# A nanobody against a putative pre-16S rRNA nuclease

The target was a bacterial putative pre-16S rRNA nuclease.

Target sequence: MARLLGVDFGERRVGLALSDPTGTIARPLPTLKRRRGKRPPVAPVARLAEEHDVEEIVVGLPLTLEGEDSDWTREVRDFGEKLAERTGRPVAFQDERMTSVRAERAVRSLGLPKQKREEKERIDAAAAVLILQAYLDSRAT

Starting nanobody, numbered sequentially along the chain: QLQLVESGGGLVQAGGSMRLSCAASRNVRIFRIGWHRQAPGKQRELVAKIYVRRIEYADSVKGRFTISRDNTKNTVYLQMNSLKVEDTAVYYCAAYSTASEKWYWGQGTQVTVSS

Computed backbone of the complex, before any changes:
């Protein structure tokens, strides 16, 4: 039917996830790195959305614990707006207040060696999957 | 940022049909977009909306009204069949941007169903 793309927009990395064609189950995609001082990676993410013919993009929204916008939250909103304009696809935000904690806990529970880029990439990938999966599950109810 | 212009309203007999159009100034695909109506003395209510592939109808219009979207023309339609006098209202096109969290409204078009 149609796939969805999940995005965990971070300062140094962009976590990515893709749903199956029925929009039921999320799986991770390779993480994108950001260069300091460079523009947000709208084009690479848009290219992924086009390549997979996604019908919707879901961006994690990093609200404060009180549910309010921070400066970073506003940057994430700006990124989502640019992504919608670039792809012509709808962009929705998914509240991620607990998703990063769950992702970090899940990766650490695997017993893998701590430190190294690979651990951080796994945490970012897990976060994107959790963001997208939460959105997919909310549609099913 | 987004302009919505309704057309197609007017007078119609009960049991008749009418099609409303909402022309958008930008890509309708990126919005949660649809139709609301306000009858005299009543609050504005959702009639139908479309987002991605999900469509929602008010219970009072299910089976009689059909919403559709033409992404190439940036237009949303409401096909209204089996019209009833109680469908008389001003019909508004409305869009919500999930990305900017803003609502956009048209000026409305009158639909009058005579018995």
């Amino acid at each position: 039917m149609a796939r969805l793309l999940g995005v965990d927009f971070g300062e140094r990395r962009v976590g990515l996830a893709l749903s199956d064609p029925t929009g039921t189950i999320a799986r991770p995609l390779p993480t994108l790195k950001r260069r300091r001082g460079k523009r947000p990676p709208v084009a690479p993410v848009a290219r992924l959305a086009e390549e997979h013919d996604v019908e919707e993009i879901v961006v994690g929204l990093p609200l404060t614990l009180e549910g309010e916008d921070s400066d970073w939250t506003r940057e994430v909103r700006d990124f989502g707006e640019k992504l919608a304009e670039r792809t012509g696809r709808p962009v929705a935000f998914q509240d991620e207040r607990m998703t990063s904690v769950r992702a970090e806990r899940a990766v650490r529970s695997l017993g893998l060696p701590k430190q190294k880029r690979e651990e951080k990439e796994r945490i970012d990938a897990a976060a994107a999957v959790l963001i997208l999966q939460a959105y997919l599950d909310s549609r099913a109810t | 940022q987004l302009q919505l212009v309704e057309s197609g309203g007017g007078l119609v007999q009960a049991g008749g049909s009418m099609r409303l159009s909402c022309a958008a100034s930008r890509n309708v695909r990126i919005f949660r977009i649809g139709w609301h109506r306000q009858a005299p003395g009543k609050q504005r209510e959702l009639v139908a909306k479309i987002y991605v592939r999900r469509i929602e109808y008010a219970d009072s219009v299910k089976g009689r009204f059909t919403i559709s979207r033409d992404n190439t023309k940036n237009t949303v339609y409401l096909q209204m069949n089996s019209l009833k006098v109680e469908d008389t209202a001003v019909y508004y096109c409305a869009a919500y941007s999930t990305a900017s969290e803003k609502w956009y409204w048209g000026q409305g078009t009158q639909v009058t169903v005579s018995s």

All structures and binding effects described here were computed, not measured.

## The three CDR loops

The first candidate combined Ile30Tyr, Ala99His and Glu101Asp. On the target, Ile30 had touched Gly88, Arg89 and Pro90, Ala99 had touched Glu81, and Glu101 had formed a salt bridge with Arg77. Benchmarked against the starting design, the variant ranked lower for predicted binding and was dropped. No reliable binding geometry emerged to explain why.

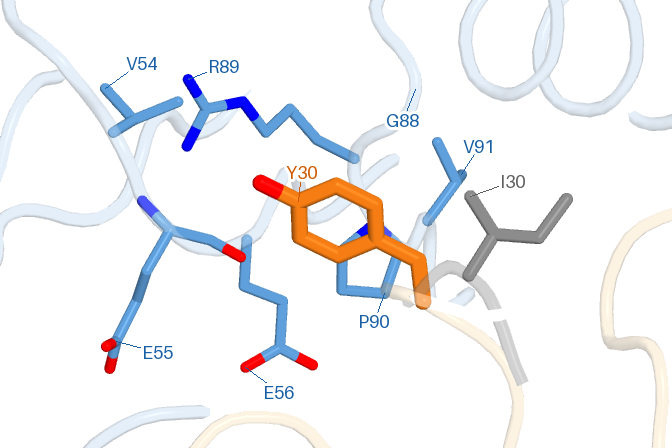
Ile30Tyr overlaid on the earlier pose near target Gly88 and Pro90, with the old side chain gray, the new orange and target residues blue. Throughout, dashed lines are the polar contacts of just the one model drawn; some don't hold up in repeat predictions, and the text doesn't count them.

Tyr51Trp and Glu101Gln changed a tyrosine that hydrogen-bonded to target Glu56 and lay against Pro90, and the glutamate paired with target Arg77. This variant was predicted to engage the target more strongly than the starting design, and both substitutions were carried forward. Trp51 kept the hydrogen bond and also reached target Val91, while Gln101 hydrogen-bonded to Arg77. The larger ring may have covered more nonpolar surface, though neither substitution could be credited alone.

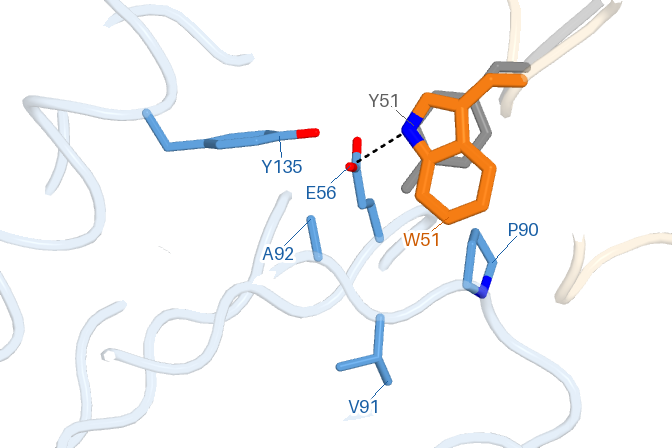
Tyr51Trp beside target Glu56, Pro90 and Val91.

Arg26Ser, Arg29Tyr and Val52Lys came next. Arg26 had paired with target Glu85, Arg29 had lain near the like-charged target Arg89, and Val52 had touched target Glu55, Glu56 and Pro90. The predicted interface was far worse than that of the best design so far. The binder's placement was uncertain, but losing a salt bridge may have contributed.

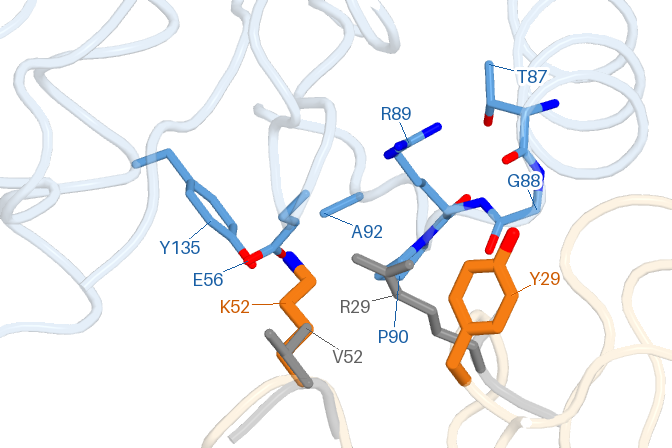
Arg29Tyr and Val52Lys overlaid on the earlier pose near target Glu56, Arg89 and Pro90.

## The target's loop and strand from Gly88 to Phe93

Asn27Thr and Thr98Arg replaced residues that hydrogen-bonded to the target backbone at Gly88 and Val91, respectively. With both applied, predicted binding was greatly reduced. No dependable complex emerged; backbone hydrogen bonds demand precise reach, which either replacement could have lacked.

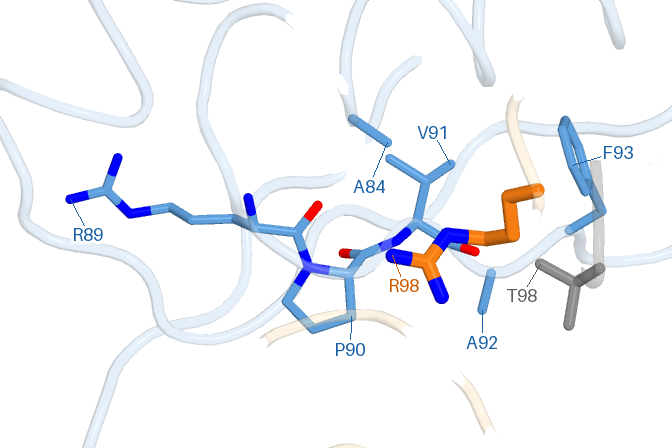
Thr98Arg overlaid on the earlier pose near target Val91 and Phe93.

Ile30Asp, Arg53His and Thr98Ala altered, respectively, packing against target Ala84, Gly88 and Arg89, a salt bridge to Glu55, and the bond to Val91. Against the best design so far, this candidate ranked far lower for predicted binding. Its contacts were unresolved, although burying a carboxylate in place of isoleucine would plausibly be costly.

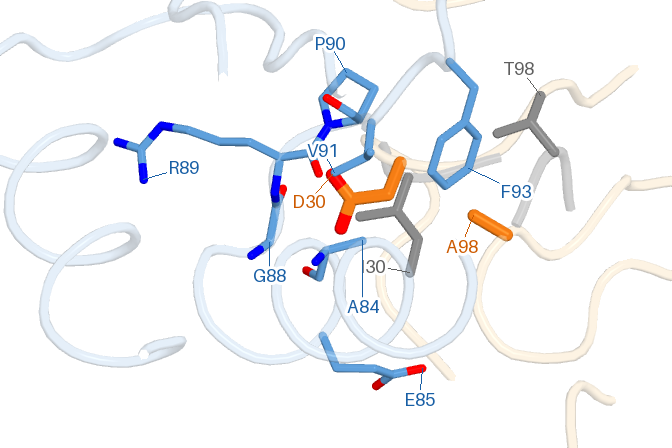
Ile30Asp and Thr98Ala overlaid on the earlier pose near target Ala84 and Val91.

Arg26Glu, Trp51Gln and Arg53Ile changed the arginines paired with target Glu85 and Glu55, and the ring on target Pro90 and Val91. The variant was predicted to engage far less strongly than the best design so far. It could not be placed reliably, perhaps because it suited both the acidic and nonpolar patches less well.

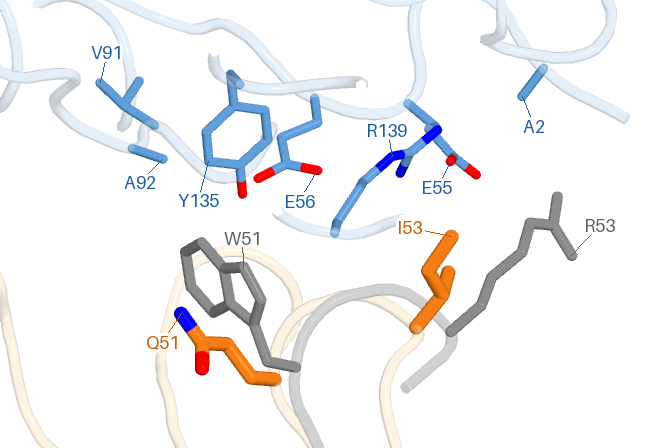
Arg53Ile and Trp51Gln overlaid on the earlier pose near target Glu55 and Glu56.

Ile30Lys, Thr98Ser and Ala99Val affected the binder's contacts around target Ala84, at Val91, and with Glu81 and Phe93, respectively. The modelled interface was much poorer than that of the best design so far. With the geometry in doubt, a charge at position 30 was only one possible cause.

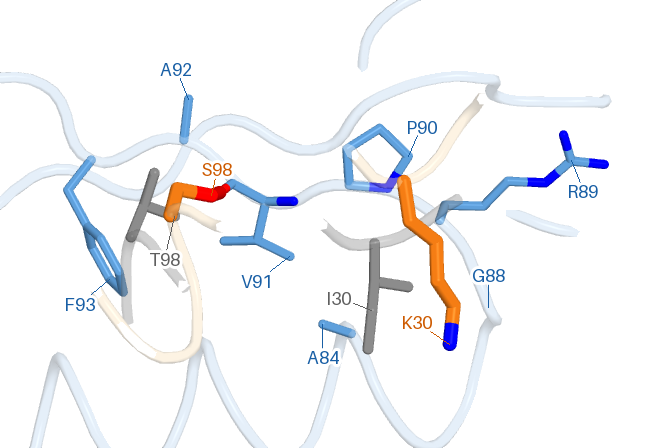
Ile30Lys and Thr98Ser near target Ala84, Gly88 and Val91.

Thr98Asp alone replaced the threonine bonded to the backbone of target Val91. With it applied, predicted binding was enhanced, and the substitution was kept. Asp98 gave up that bond, lay against target Phe93 and hydrogen-bonded through its own backbone to target Arg77. These contacts apparently outweighed the loss, perhaps helped by a negative charge near the arginine.

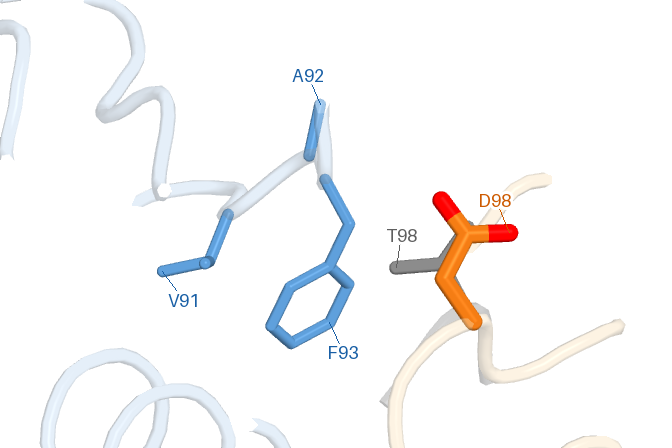
Thr98Asp beside target Val91, Ala92 and Phe93.

Ile30Pro, Val52Gly and Asp98Thr changed the side chains resting on target Ala84 and Pro90 and the aspartate beside Phe93. Compared with the best design so far, the candidate ranked far lower for predicted binding. Its contacts could not be established, but it undid a favorable substitution, and proline and glycine may have disturbed the loops.

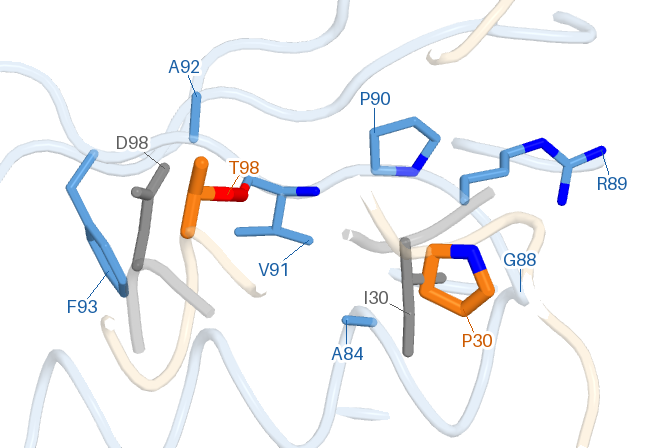
Ile30Pro and Asp98Thr near target Ala84, Val91 and Phe93.

Arg29Met and Trp51Ser followed. Arg29 had touched target Pro90, while Trp51 now hydrogen-bonded to target Glu56 and Tyr135 and covered Pro90 through Ala92. The variant was expected to bind far more weakly than the best design so far. No trustworthy arrangement was found; serine was probably too small to replace the ring.

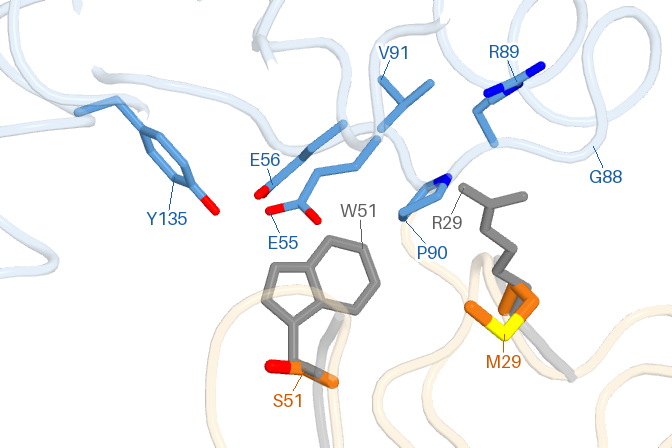
Trp51Ser and Arg29Met overlaid on the earlier pose near target Glu56, Arg89 and Pro90.

Trp51Phe and Arg54Gly changed the same tryptophan and an arginine that only grazed target Arg139. The computed interface was far worse than that of the best design so far. Placement was again uncertain. Phenylalanine lacks the indole's hydrogen-bond donor, and glycine may have loosened CDR2.

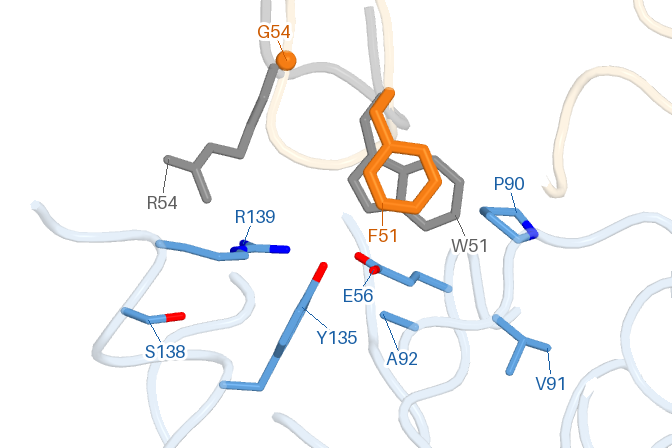
Trp51Phe and Arg54Gly near target Glu56, Tyr135 and Arg139.

Asn27Ser shortened the CDR1 residue bonded to the backbone of target Gly88. With this single change, predicted binding fell sharply. Ser27 made no lasting contact, and binder Ile30 lost touch with target Arg89. Serine can form hydrogen bonds, but evidently could not span this gap.

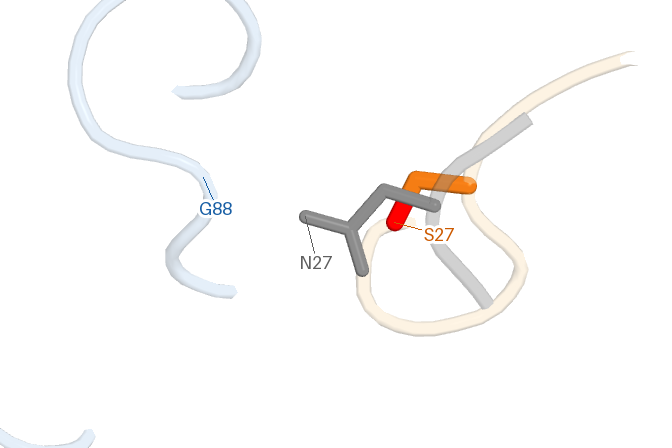
Asn27Ser beside target Gly88.

## CDR3 and the target helix

Phe31Tyr, Ala99Phe and Lys102Glu were introduced together. Of the old residues, only Ala99 had steadily touched the target, at Glu81 and Phe93. Benchmarked against the best design so far, the candidate ranked higher for predicted binding, and all three were retained. Phe99 spread across target Gly80, Glu81, Ala84, Val91 and Phe93, while Tyr31 and Glu102 made no steady contact. Binder Arg54 also gained a salt bridge to target Glu56 and a hydrogen bond to Tyr135. Filling the space between helix and strand was a likely explanation, though not tested separately.

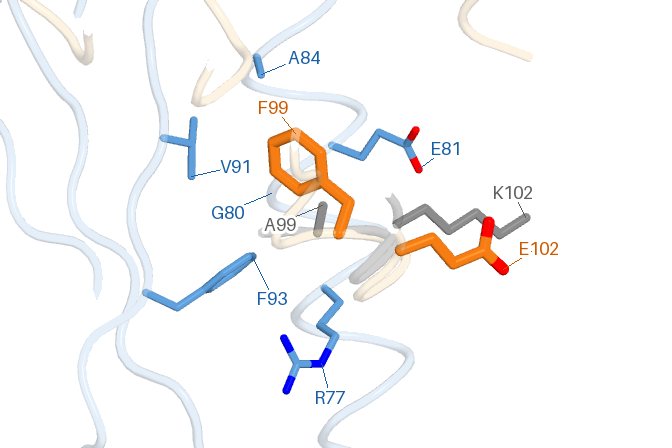
Ala99Phe and Lys102Glu with target Gly80, Glu81, Ala84 and Phe93.

Gln101Glu replaced an amide hydrogen-bonded to target Asp69 and Arg77. The variant was predicted to engage less strongly than the best design so far. Glu101 formed a salt bridge with Arg77 but sat near the negative Asp69. Repulsion probably outweighed the new pairing, whereas neutral glutamine could accommodate both neighbors.

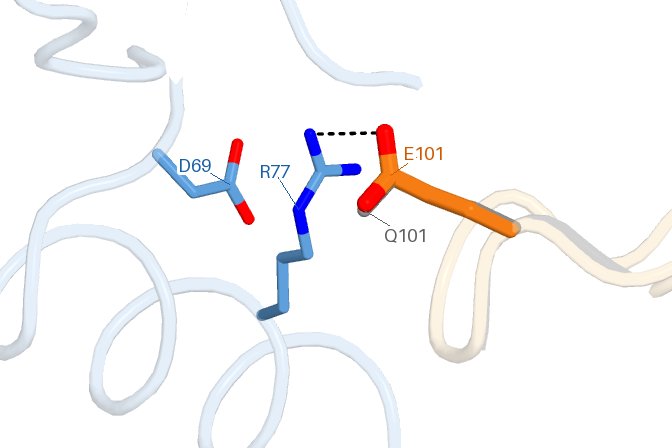
Gln101Glu beside target Asp69 and Arg77.

Trp51Tyr and Phe99Ala restored the starting residues where rings had covered target Pro90, Val91 and the adjoining helix. The predicted interface was far worse than that of the best design so far. Tyr51 still bonded to target Glu56 but missed Val91, Ala99 touched only target Glu81, and Gln101 lost its bond to target Asp69. Reduced packing was the probable cause.

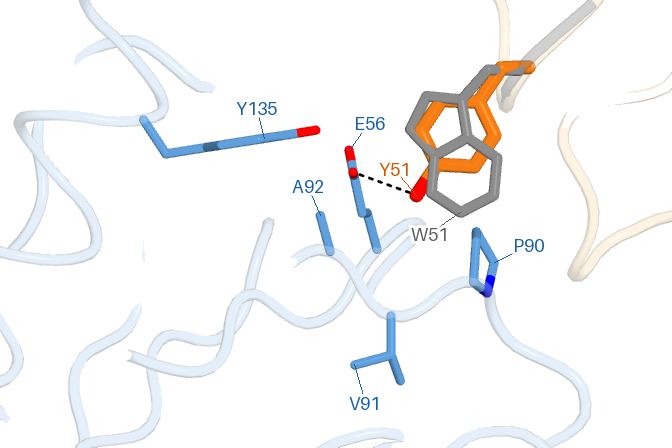
Trp51Tyr beside target Glu56, Pro90 and Val91.

## The CDR2 and CDR1 flanks

Val52Lys, Arg54Val and Gln101Tyr changed the valine on target Glu55, Glu56 and Pro90, the arginine bonded to Glu56 and Tyr135, and the glutamine bridging Asp69 and Arg77. With these applied, modelled binding was greatly reduced. Lys52 took over the arginine's bonds and Tyr101 kept the glutamine's partners, but Val54 made no steady contact, and Trp51 lost its hold on target Glu56 and Val91. The lysine may have displaced the tryptophan.

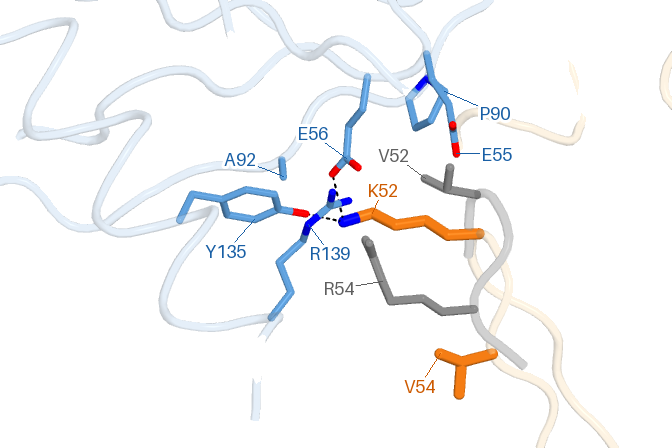
Val52Lys and Arg54Val near target Glu56, Tyr135 and Arg139.

Ile30Thr and Arg32His altered the isoleucine against target Ala84 and Gly88 and an arginine that merely brushed target Ala92. Set against the best design so far, the candidate ranked far lower for predicted binding. Its geometry was too uncertain to reveal the cause.

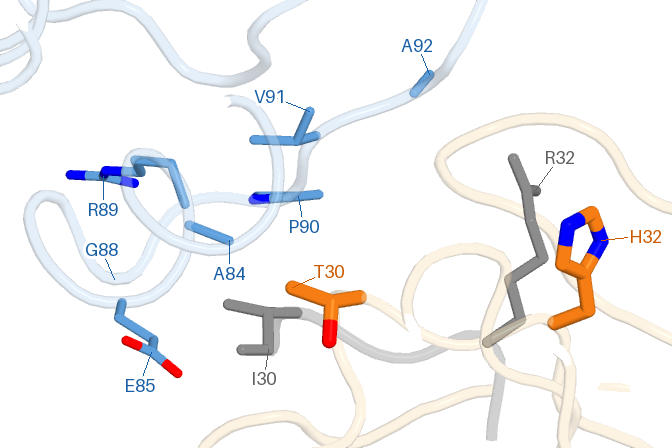
Ile30Thr and Arg32His near target Ala84, Gly88 and Ala92.

## The whole interface

The best design overall carried Phe31Tyr, Tyr51Trp, Thr98Asp, Ala99Phe, Glu101Gln and Lys102Glu. It ranked far above the start for predicted binding, and its interface was modelled with moderate confidence.

Final sequence: QLQLVESGGGLVQAGGSMRLSCAASRNVRIYRIGWHRQAPGKQRELVAKIWVRRIEYADSVKGRFTISRDNTKNTVYLQMNSLKVEDTAVYYCAAYSDFSQEWYWGQGTQVTVSS

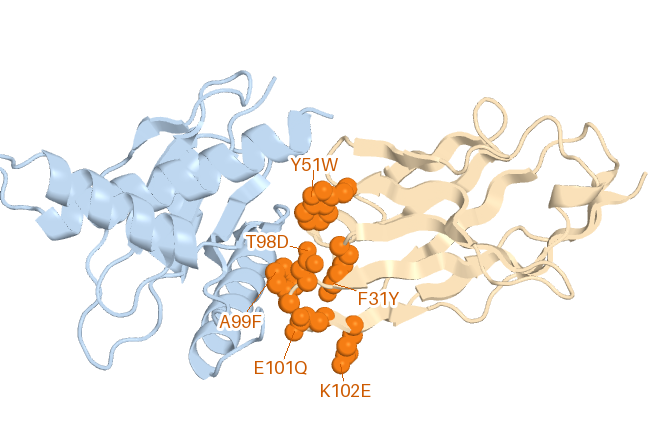
The final complex, with the target pale blue, the binder pale orange and side chains that differ from the start as orange spheres.

The predictions favored large aromatic side chains at two binder positions: tryptophan at 51, covering target Pro90 and Val91 while bonding to Glu56, and phenylalanine at 99, between helix and strand. Single substitutions supported asparagine over serine at 27, aspartate over threonine at 98, and glutamine over glutamate at 101, where opposite target charges met.

The favored design also kept aliphatic Ile30 and Val52, and arginines at 26, 53 and 54 facing target Glu85, Glu55 and Glu56, though these positions were only varied alongside others. The predictions argued against shrinking the rings, shortening residue 27 or placing an acid beside target Asp69, and, less certainly, against polar replacements at binder positions 30 and 52.